Substitutions in a minibinder against the ATP synthase epsilon chain

The target is the ATP synthase epsilon chain from Alphaproteobacteria.

Target sequence: MRLRITDPTAIMVDREVAAIRAEDATGSFGILNGHADFLTALDISVVSWRDMDGRAGYCAVRNGILTVSGGNDVSIATREAHVGDDLDELETVVLRGYRERGDAERSGRTAATRLRMRAIRRMVEALQGVPAEIGL

Starting binder sequence: SRKMTFNLPLKASNIKPLKDMLGKYDPEIKKVLEEKLKEAEKGEPVNVILEIDKDDKNFDIYKAQLVDFMFMIAEAAQ

The predicted pose of the binder on its target:
Amino acid sequence: MRLRITDPTAIMVDREVAAIRAEDATGSFGILNGHADFLTALDISVVSWRDMDGRAGYCAVRNGILTVSGGNDVSIATREAHVGDDLDELETVVLRGYRERGDAERSGRTAATRLRMRAIRRMVEALQGVPAEIGL
Amino acid sequence: SRKMTFNLPLKASNIKPLKDMLGKYDPEIKKVLEEKLKEAEKGEPVNVILEIDKDDKNFDIYKAQLVDFMFMIAEAAQ
């Protein structure tokens, strides 16, 4: 299964992986090869994967859109990505920095922001030409 | 080739911070977004429509730029 994580400046991750774990509004979820096509909006979170040798990798993301295509192509378009080896540093330092930036920009508008995230998800679905399969 | 398009209402009240954040985008994407922000300053609702070839070697980067802009608009919209 191929994983790509891209921010506005570069492709930060482009790897063959055996498993992916990510986080959206409903919680943490996993992706394995043969997964049904779908699209979701990611939280400020750490994306993790296991490569084909069983080694773990990590990338902090500041929001984003995750898509699964063809059962084996996973693309994450994010606002900001930080690849790192230290999960504790990613979760405690990097994600904190992302959240502080977001809070400063959204002051007093958190509920409205969540509603707009659903609208963003629907619009990105049309943008990707994602198959209209029920259950995505 | 397939196109990448999206529609997102943009209101003028939140434009000033967005203008400073476009410098990181590809020049063609930046140009389109600047034109849409200028229209929004006149008080008109605007929709961003971009045509990007899926086979473009920079497709993933352009997609990430549009996704970043969409999150930025969602945060700026009151």

Every structure and binding change described here is a computed prediction, and none has been checked by experiment.

Q: Does changing the binder's lysine 3 to tyrosine and tyrosine 62 to phenylalanine leave binding unchanged?

A: No, predicted binding goes up. Neither position, in the first strand and third helix respectively, steadily touches the target, so the effect may be indirect. Elsewhere, binder Lys63 gains a hydrogen bond to target Ser75, and binder Phe71 and Ala74 reach target Leu115. Neither substitution can be credited alone. This variant becomes the reference, the design to beat.

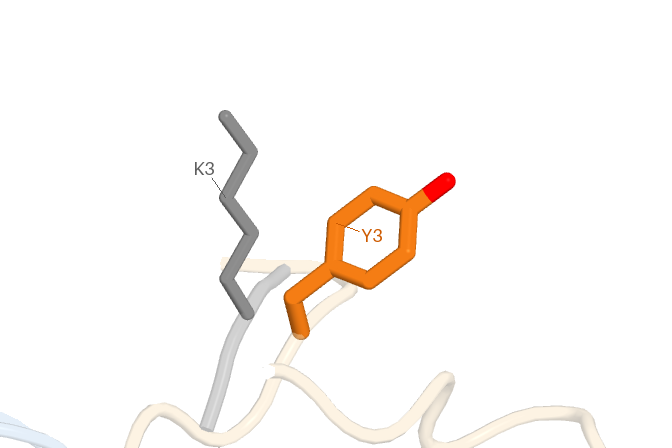
Lysine 3 to tyrosine, old side chain gray and new orange, with no target residue (blue in these close-ups) near enough to draw. Dashes in these pictures mark polar contacts in a single prediction; the text follows the consensus of the predictions, so the two can differ.

Q: Is the isoleucine 15 to valine variant likely to gain or lose affinity?

A: Likely neither. This binder loop position makes no steady target contact with either side chain. Binder Lys63 picks up a hydrogen bond to target Thr67, without evident benefit. The reference stays.

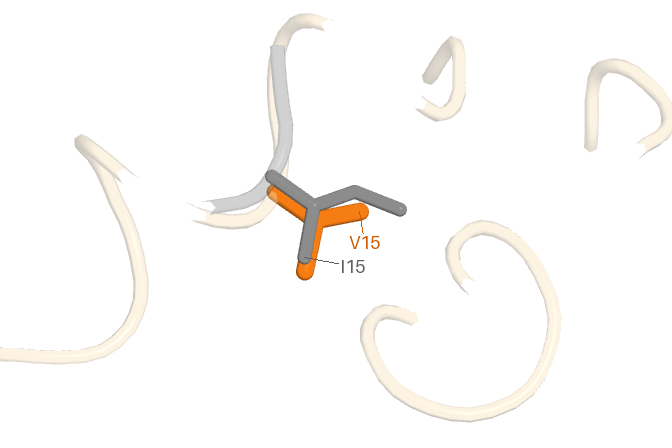
Isoleucine 15 to valine, with no target residue nearby.

Q: Should phenylalanine 6 to methionine and phenylalanine 71 to leucine go into affinity maturation together?

A: No, they are predicted to undermine binding. In the binder's first strand, Phe6 rests against target Leu127, whereas methionine only grazes target Ile134. In the third helix, Phe71 covers target Asn63, Gly64, Ile65, Arg79 and Leu115; leucine keeps only Arg79 and meets Arg116 and Ile120 as the binder shifts. Lost aromatic packing may be responsible, at either position or both. The pair is dropped.

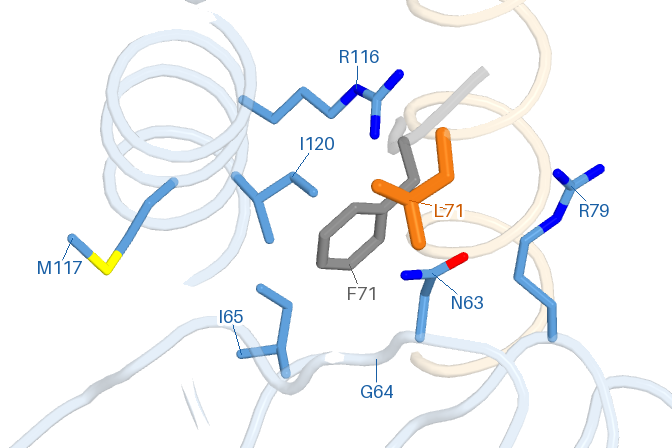
Phenylalanine 71 to leucine, with target Asn63, Gly64, Ile65, Arg79, Arg116 and Ile120.

Q: Should I expect proline 9 to methionine to boost binding?

A: Yes, a boost is predicted. Pro9, in the binder's first strand, has no steady target contact. Met9 forms backbone hydrogen bonds with target Ala132 and Ile134 and lies against Glu133. Proline lacks an amide hydrogen, so replacing it plausibly lets the strand pair with the target's C-terminal stretch. The binder repositions, its Thr5 bonding to the backbone of target Gly129, while the recently gained Lys63 bond and Ala74 contact disappear. This variant is the new reference.

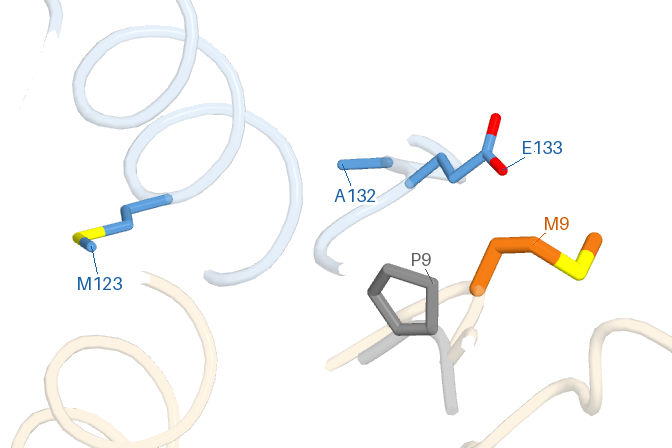
Proline 9 to methionine, with target Met123, Ala132 and Glu133.

Q: Were the binder to carry leucine 50 to isoleucine and aspartate 55 to lysine, how would it fare?

A: Likely on par with the reference. These positions, in the second strand and a loop, have no steady hold on the target before or after, which may be why even a charge reversal passes unnoticed. Neither is kept.

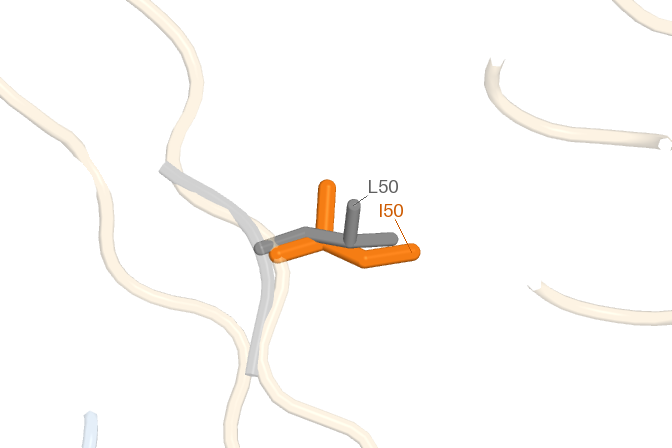
Leucine 50 to isoleucine, with no target residue nearby.

Q: Does combining glutamine 65 to phenylalanine with phenylalanine 71 to glutamine leave binding unchanged?

A: No, predicted binding falls sharply, and the model cannot place the binder reliably. In the reference, binder Gln65 hydrogen-bonds to the backbone of target Pro8, which a phenylalanine side chain cannot do. Binder Phe71 covers a patch including target Ile65 and Met123, probably a poor home for polar glutamine. Either change could be responsible, and both are discarded.

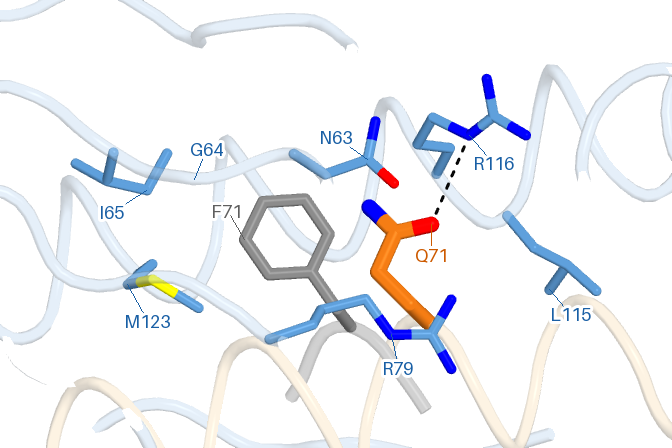
Phenylalanine 71 to glutamine, with target Asn63, Gly64, Ile65, Arg79 and Met123.

Q: Is a variant with aspartate 20 to asparagine and lysine 57 to glutamate likely to gain or lose affinity?

A: Affinity probably holds. Both charge changes, in the binder's first helix and a loop, fall at positions without lasting target contact. The reference stands.

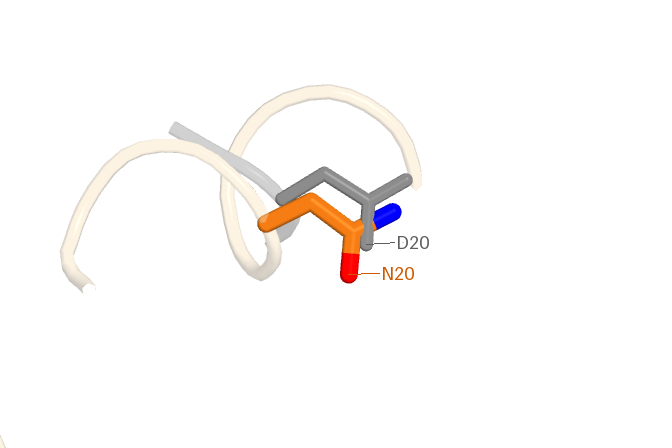
Aspartate 20 to asparagine, with no target residue nearby.

Q: Should leucine 10 to phenylalanine and aspartate 60 to asparagine go into affinity maturation?

A: They are optional, as predicted binding is unaffected. Strand position 10 only brushes the target's tail with either residue. In the third helix, neutral Asn60 still touches target Thr6 but gives up the salt bridge to target Arg4. Binder Lys11 loses its backbone bonds to the tail, while binder Met9 and Pro45 reach target Leu136. The salt bridge seems dispensable, unless gains mask its loss. Neither substitution is adopted.

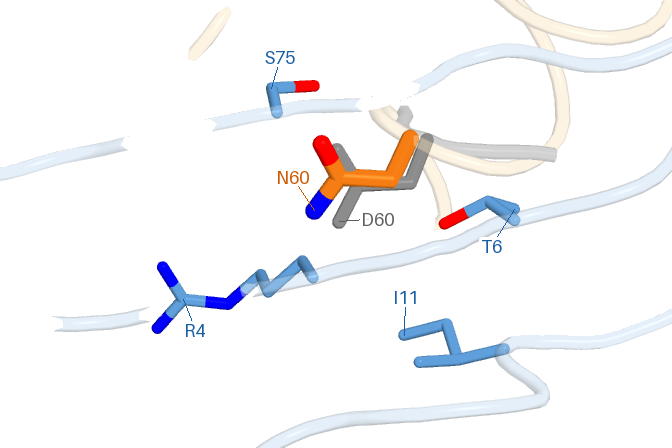
Aspartate 60 to asparagine, with target Arg4, Thr6, Ile11 and Ser75.

Q: Should I expect lysine 11 to arginine to boost binding?

A: No, expect no change. This binder strand residue keeps its backbone bonds to target Ile134 and Leu136, and arginine adds a salt bridge to target Glu133. Such pairs often contribute little when exposed to water, which may apply here. Lys11 stays.

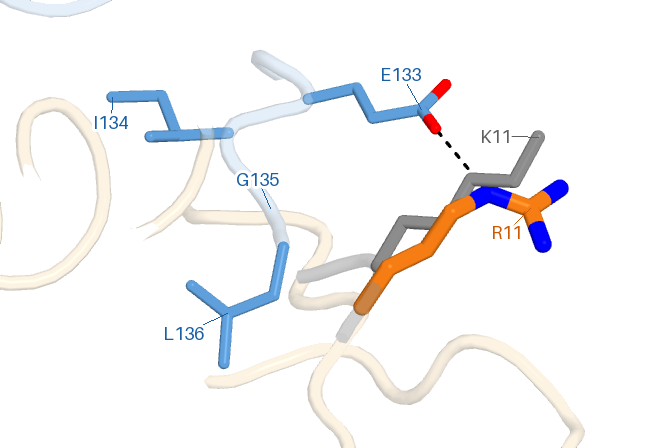
Lysine 11 to arginine, with target Glu133, Ile134, Gly135 and Leu136.

Q: With alanine 64 to histidine and alanine 74 to glutamate, how would the binder fare?

A: Likely far worse than the reference, with no dependable bound arrangement. Both alanines belong to the binder's third helix. Ala64 nestles against target Thr6, Asp7, Pro8 and Ala77, where histidine probably lacks room. Ala74 lightly touches target Leu115, Ala119, Met123 and Ile134, nonpolar surroundings that would suit a charge poorly. The two effects cannot be separated, and both alanines stay.

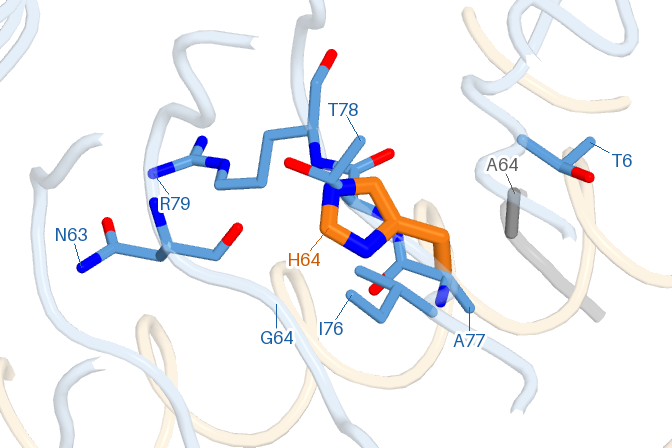
Alanine 64 to histidine, laid onto the reference pose, with target Thr6, Ala77, Thr78 and Arg79.

Q: Does phenylalanine 71 to leucine, by itself, leave binding unchanged?

A: Yes, according to the prediction. Leucine retains target Asn63, Arg79 and Met123 but lets go of Gly64 and Ile65, and binder Ala64 loses target Pro8. A smaller hydrophobic residue apparently suffices. The earlier decline with this substitution may therefore owe more to methionine at position 6, although the reference has since changed. Phe71 remains.

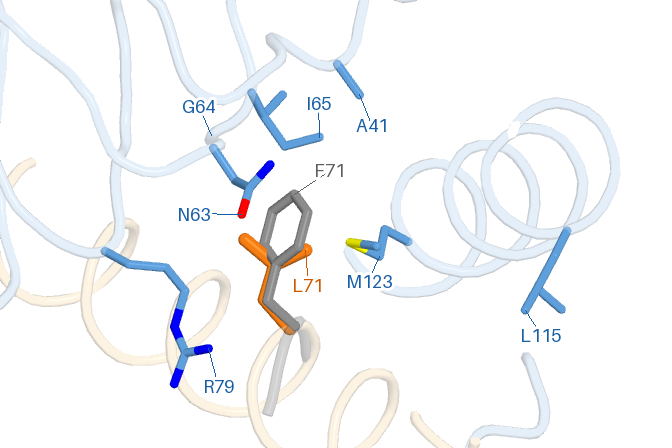
Phenylalanine 71 to leucine, with target Asn63, Gly64, Ile65, Arg79 and Met123.

Q: Is a variant with methionine 9 to valine and methionine 70 to valine likely to gain or lose affinity?

A: Likely neither. Binder Val9 preserves the backbone bonds to target Ala132 and Ile134, supporting the idea that the backbone matters most here. In the third helix, Val70 still reaches target Met123 but no longer Leu127 or Ile134, at no apparent cost. The reference keeps both methionines.

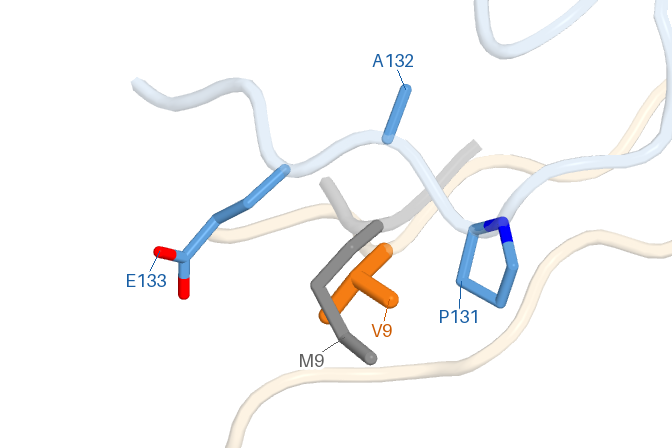
Methionine 9 to valine, with target Pro131, Ala132 and Glu133.

Q: Should asparagine 7 to arginine and aspartate 68 to glycine go into affinity maturation?

A: No, they are predicted to undermine binding severely, and no trustworthy complex emerges. In the reference, binder Asn7 makes backbone bonds with target Ala126 and Ala132 and also hydrogen-bonds to the Gly129 backbone. Binder Asp68 touches target Pro8 and forms a salt bridge with Arg79. Glycine removes that charge and may loosen the helix, though arginine could also disturb the strand. Both are rejected.

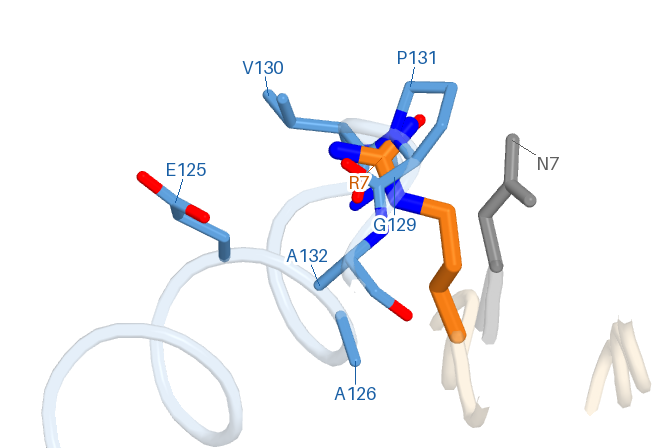
Asparagine 7 to arginine, laid onto the reference pose, with target Ala126, Gly129, Val130, Pro131 and Ala132.

Q: Should I expect lysine 11 to glutamate with alanine 64 to asparagine to boost binding?

A: No, expect a steep decline, with the binder's placement left uncertain. Glutamate could in principle keep the backbone bonds of binder Lys11, but it puts negative charge near target Glu133. Asparagine may crowd the snug site of binder Ala64 beside target Pro8. Both variants that enlarge Ala64 fare badly, which implicates it without isolating it. Neither substitution is kept.

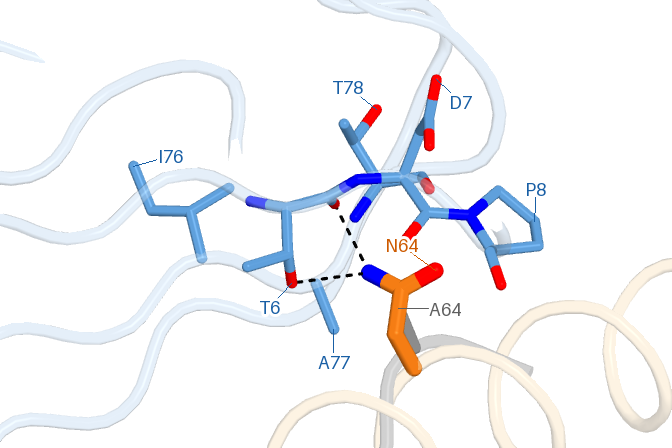
Alanine 64 to asparagine, with target Thr6, Asp7, Pro8 and Ala77.

Q: Were the binder to carry asparagine 7 to lysine, how would it fare?

A: Likely level with the reference. Binder Lys7 keeps the backbone bond to target Ala126 but loses the bonds to Ala132 and Gly129, and binder Lys11 loses its bond to target Ile134. Since a long, positive residue is tolerated, glycine 68 becomes the likelier cause of the earlier collapse. Asn7 stays.

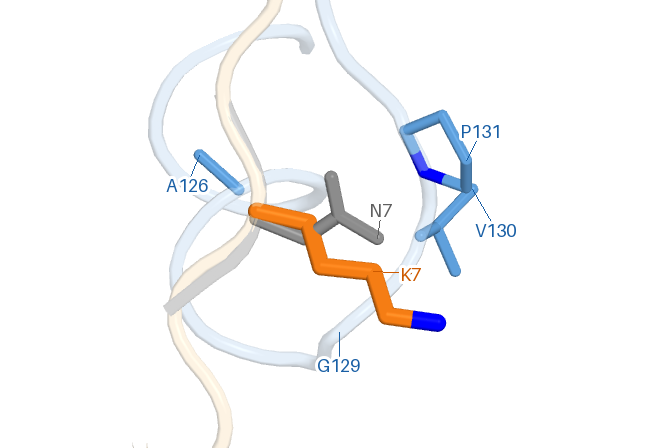
Asparagine 7 to lysine, with target Ala126, Gly129, Val130 and Pro131.

Q: Does lysine 57 to glutamate alone leave binding unchanged?

A: Yes, no change is predicted. This binder loop residue has no steady target partner with either charge, matching its earlier showing in a pair. The reference stands.

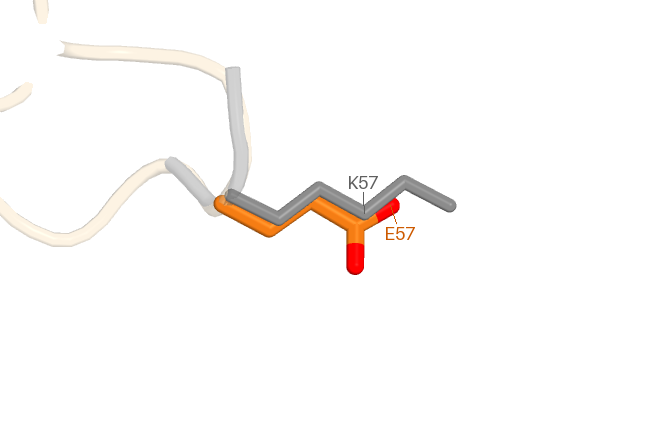
Lysine 57 to glutamate, with no target residue nearby.

Q: Is the methionine 9 to histidine variant likely to gain or lose affinity?

A: Affinity probably holds. Binder His9 keeps the backbone bond to target Ala132 and the contact with Glu133. Its bond to Ile134 goes, as do the backbone bonds of binder Lys11, suggesting that this end of the pairing can fray harmlessly. Met9 is retained.

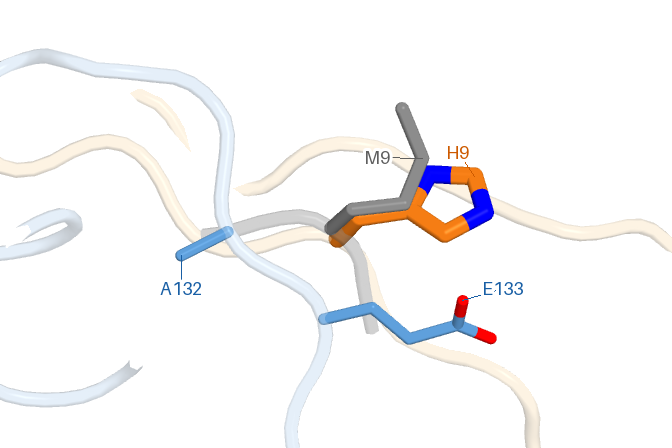
Methionine 9 to histidine, with target Ala132 and Glu133.

Q: Should glutamine 65 to asparagine go into affinity maturation?

A: It is optional, since predicted binding is unaffected. The shorter amide in the binder's third helix still hydrogen-bonds to the backbone of target Pro8. The binder's first strand loses some backbone bonds, while its Leu8 gains contact with target Ala132 and Glu133. Gln65 is kept.

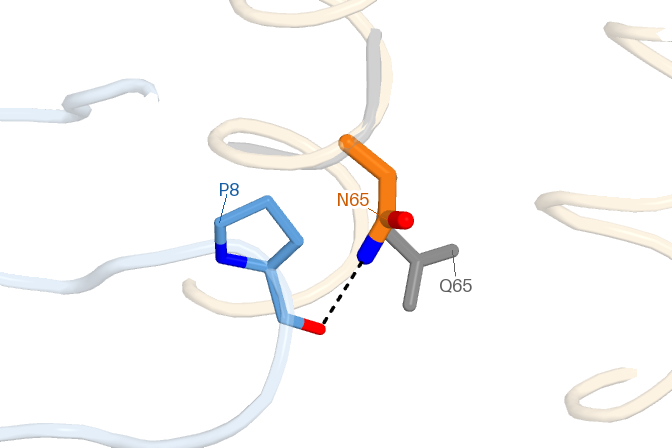
Glutamine 65 to asparagine, with target Pro8.

The best design overall carries lysine 3 to tyrosine, tyrosine 62 to phenylalanine and proline 9 to methionine. It is predicted to bind better than the starting design, through a confidently modelled interface.

Final binder sequence: SRYMTFNLMLKASNIKPLKDMLGKYDPEIKKVLEEKLKEAEKGEPVNVILEIDKDDKNFDIFKAQLVDFMFMIAEAAQ

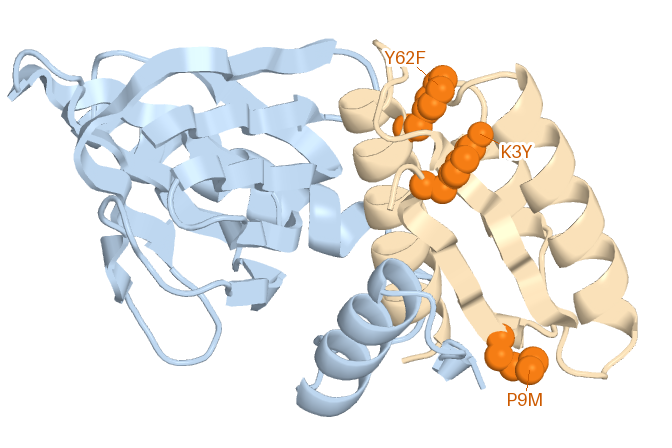
The final complex, target pale blue and binder pale orange, with side chains that differ from the start as orange spheres.

The predictions favor a binder that grips this target with a strand and a helix. The first strand pairs with the target between Ala126 and Leu136, through the backbone of binder positions 5, 7, 9 and 11. Methionine, valine and histidine all serve at position 9, but proline is best avoided. Phe6 is worth keeping, while adding a salt bridge from position 11 brings no predicted gain.

Along the third helix, the predictions favor small Ala64 against target Thr6 to Pro8, an amide at 65 for the Pro8 backbone, and Asp68 opposite target Arg79. They also favor hydrophobic residues at 70 and 71 near target Met123, and alanine at 74. Bulk at 64, an aromatic ring at 65, glycine at 68, glutamine at 71 and glutamate at 11 or 74 all warrant caution, though each appears only within a damaging pair. Positions without target contact mostly make no predicted difference, with Tyr3 and Phe62 together the exception.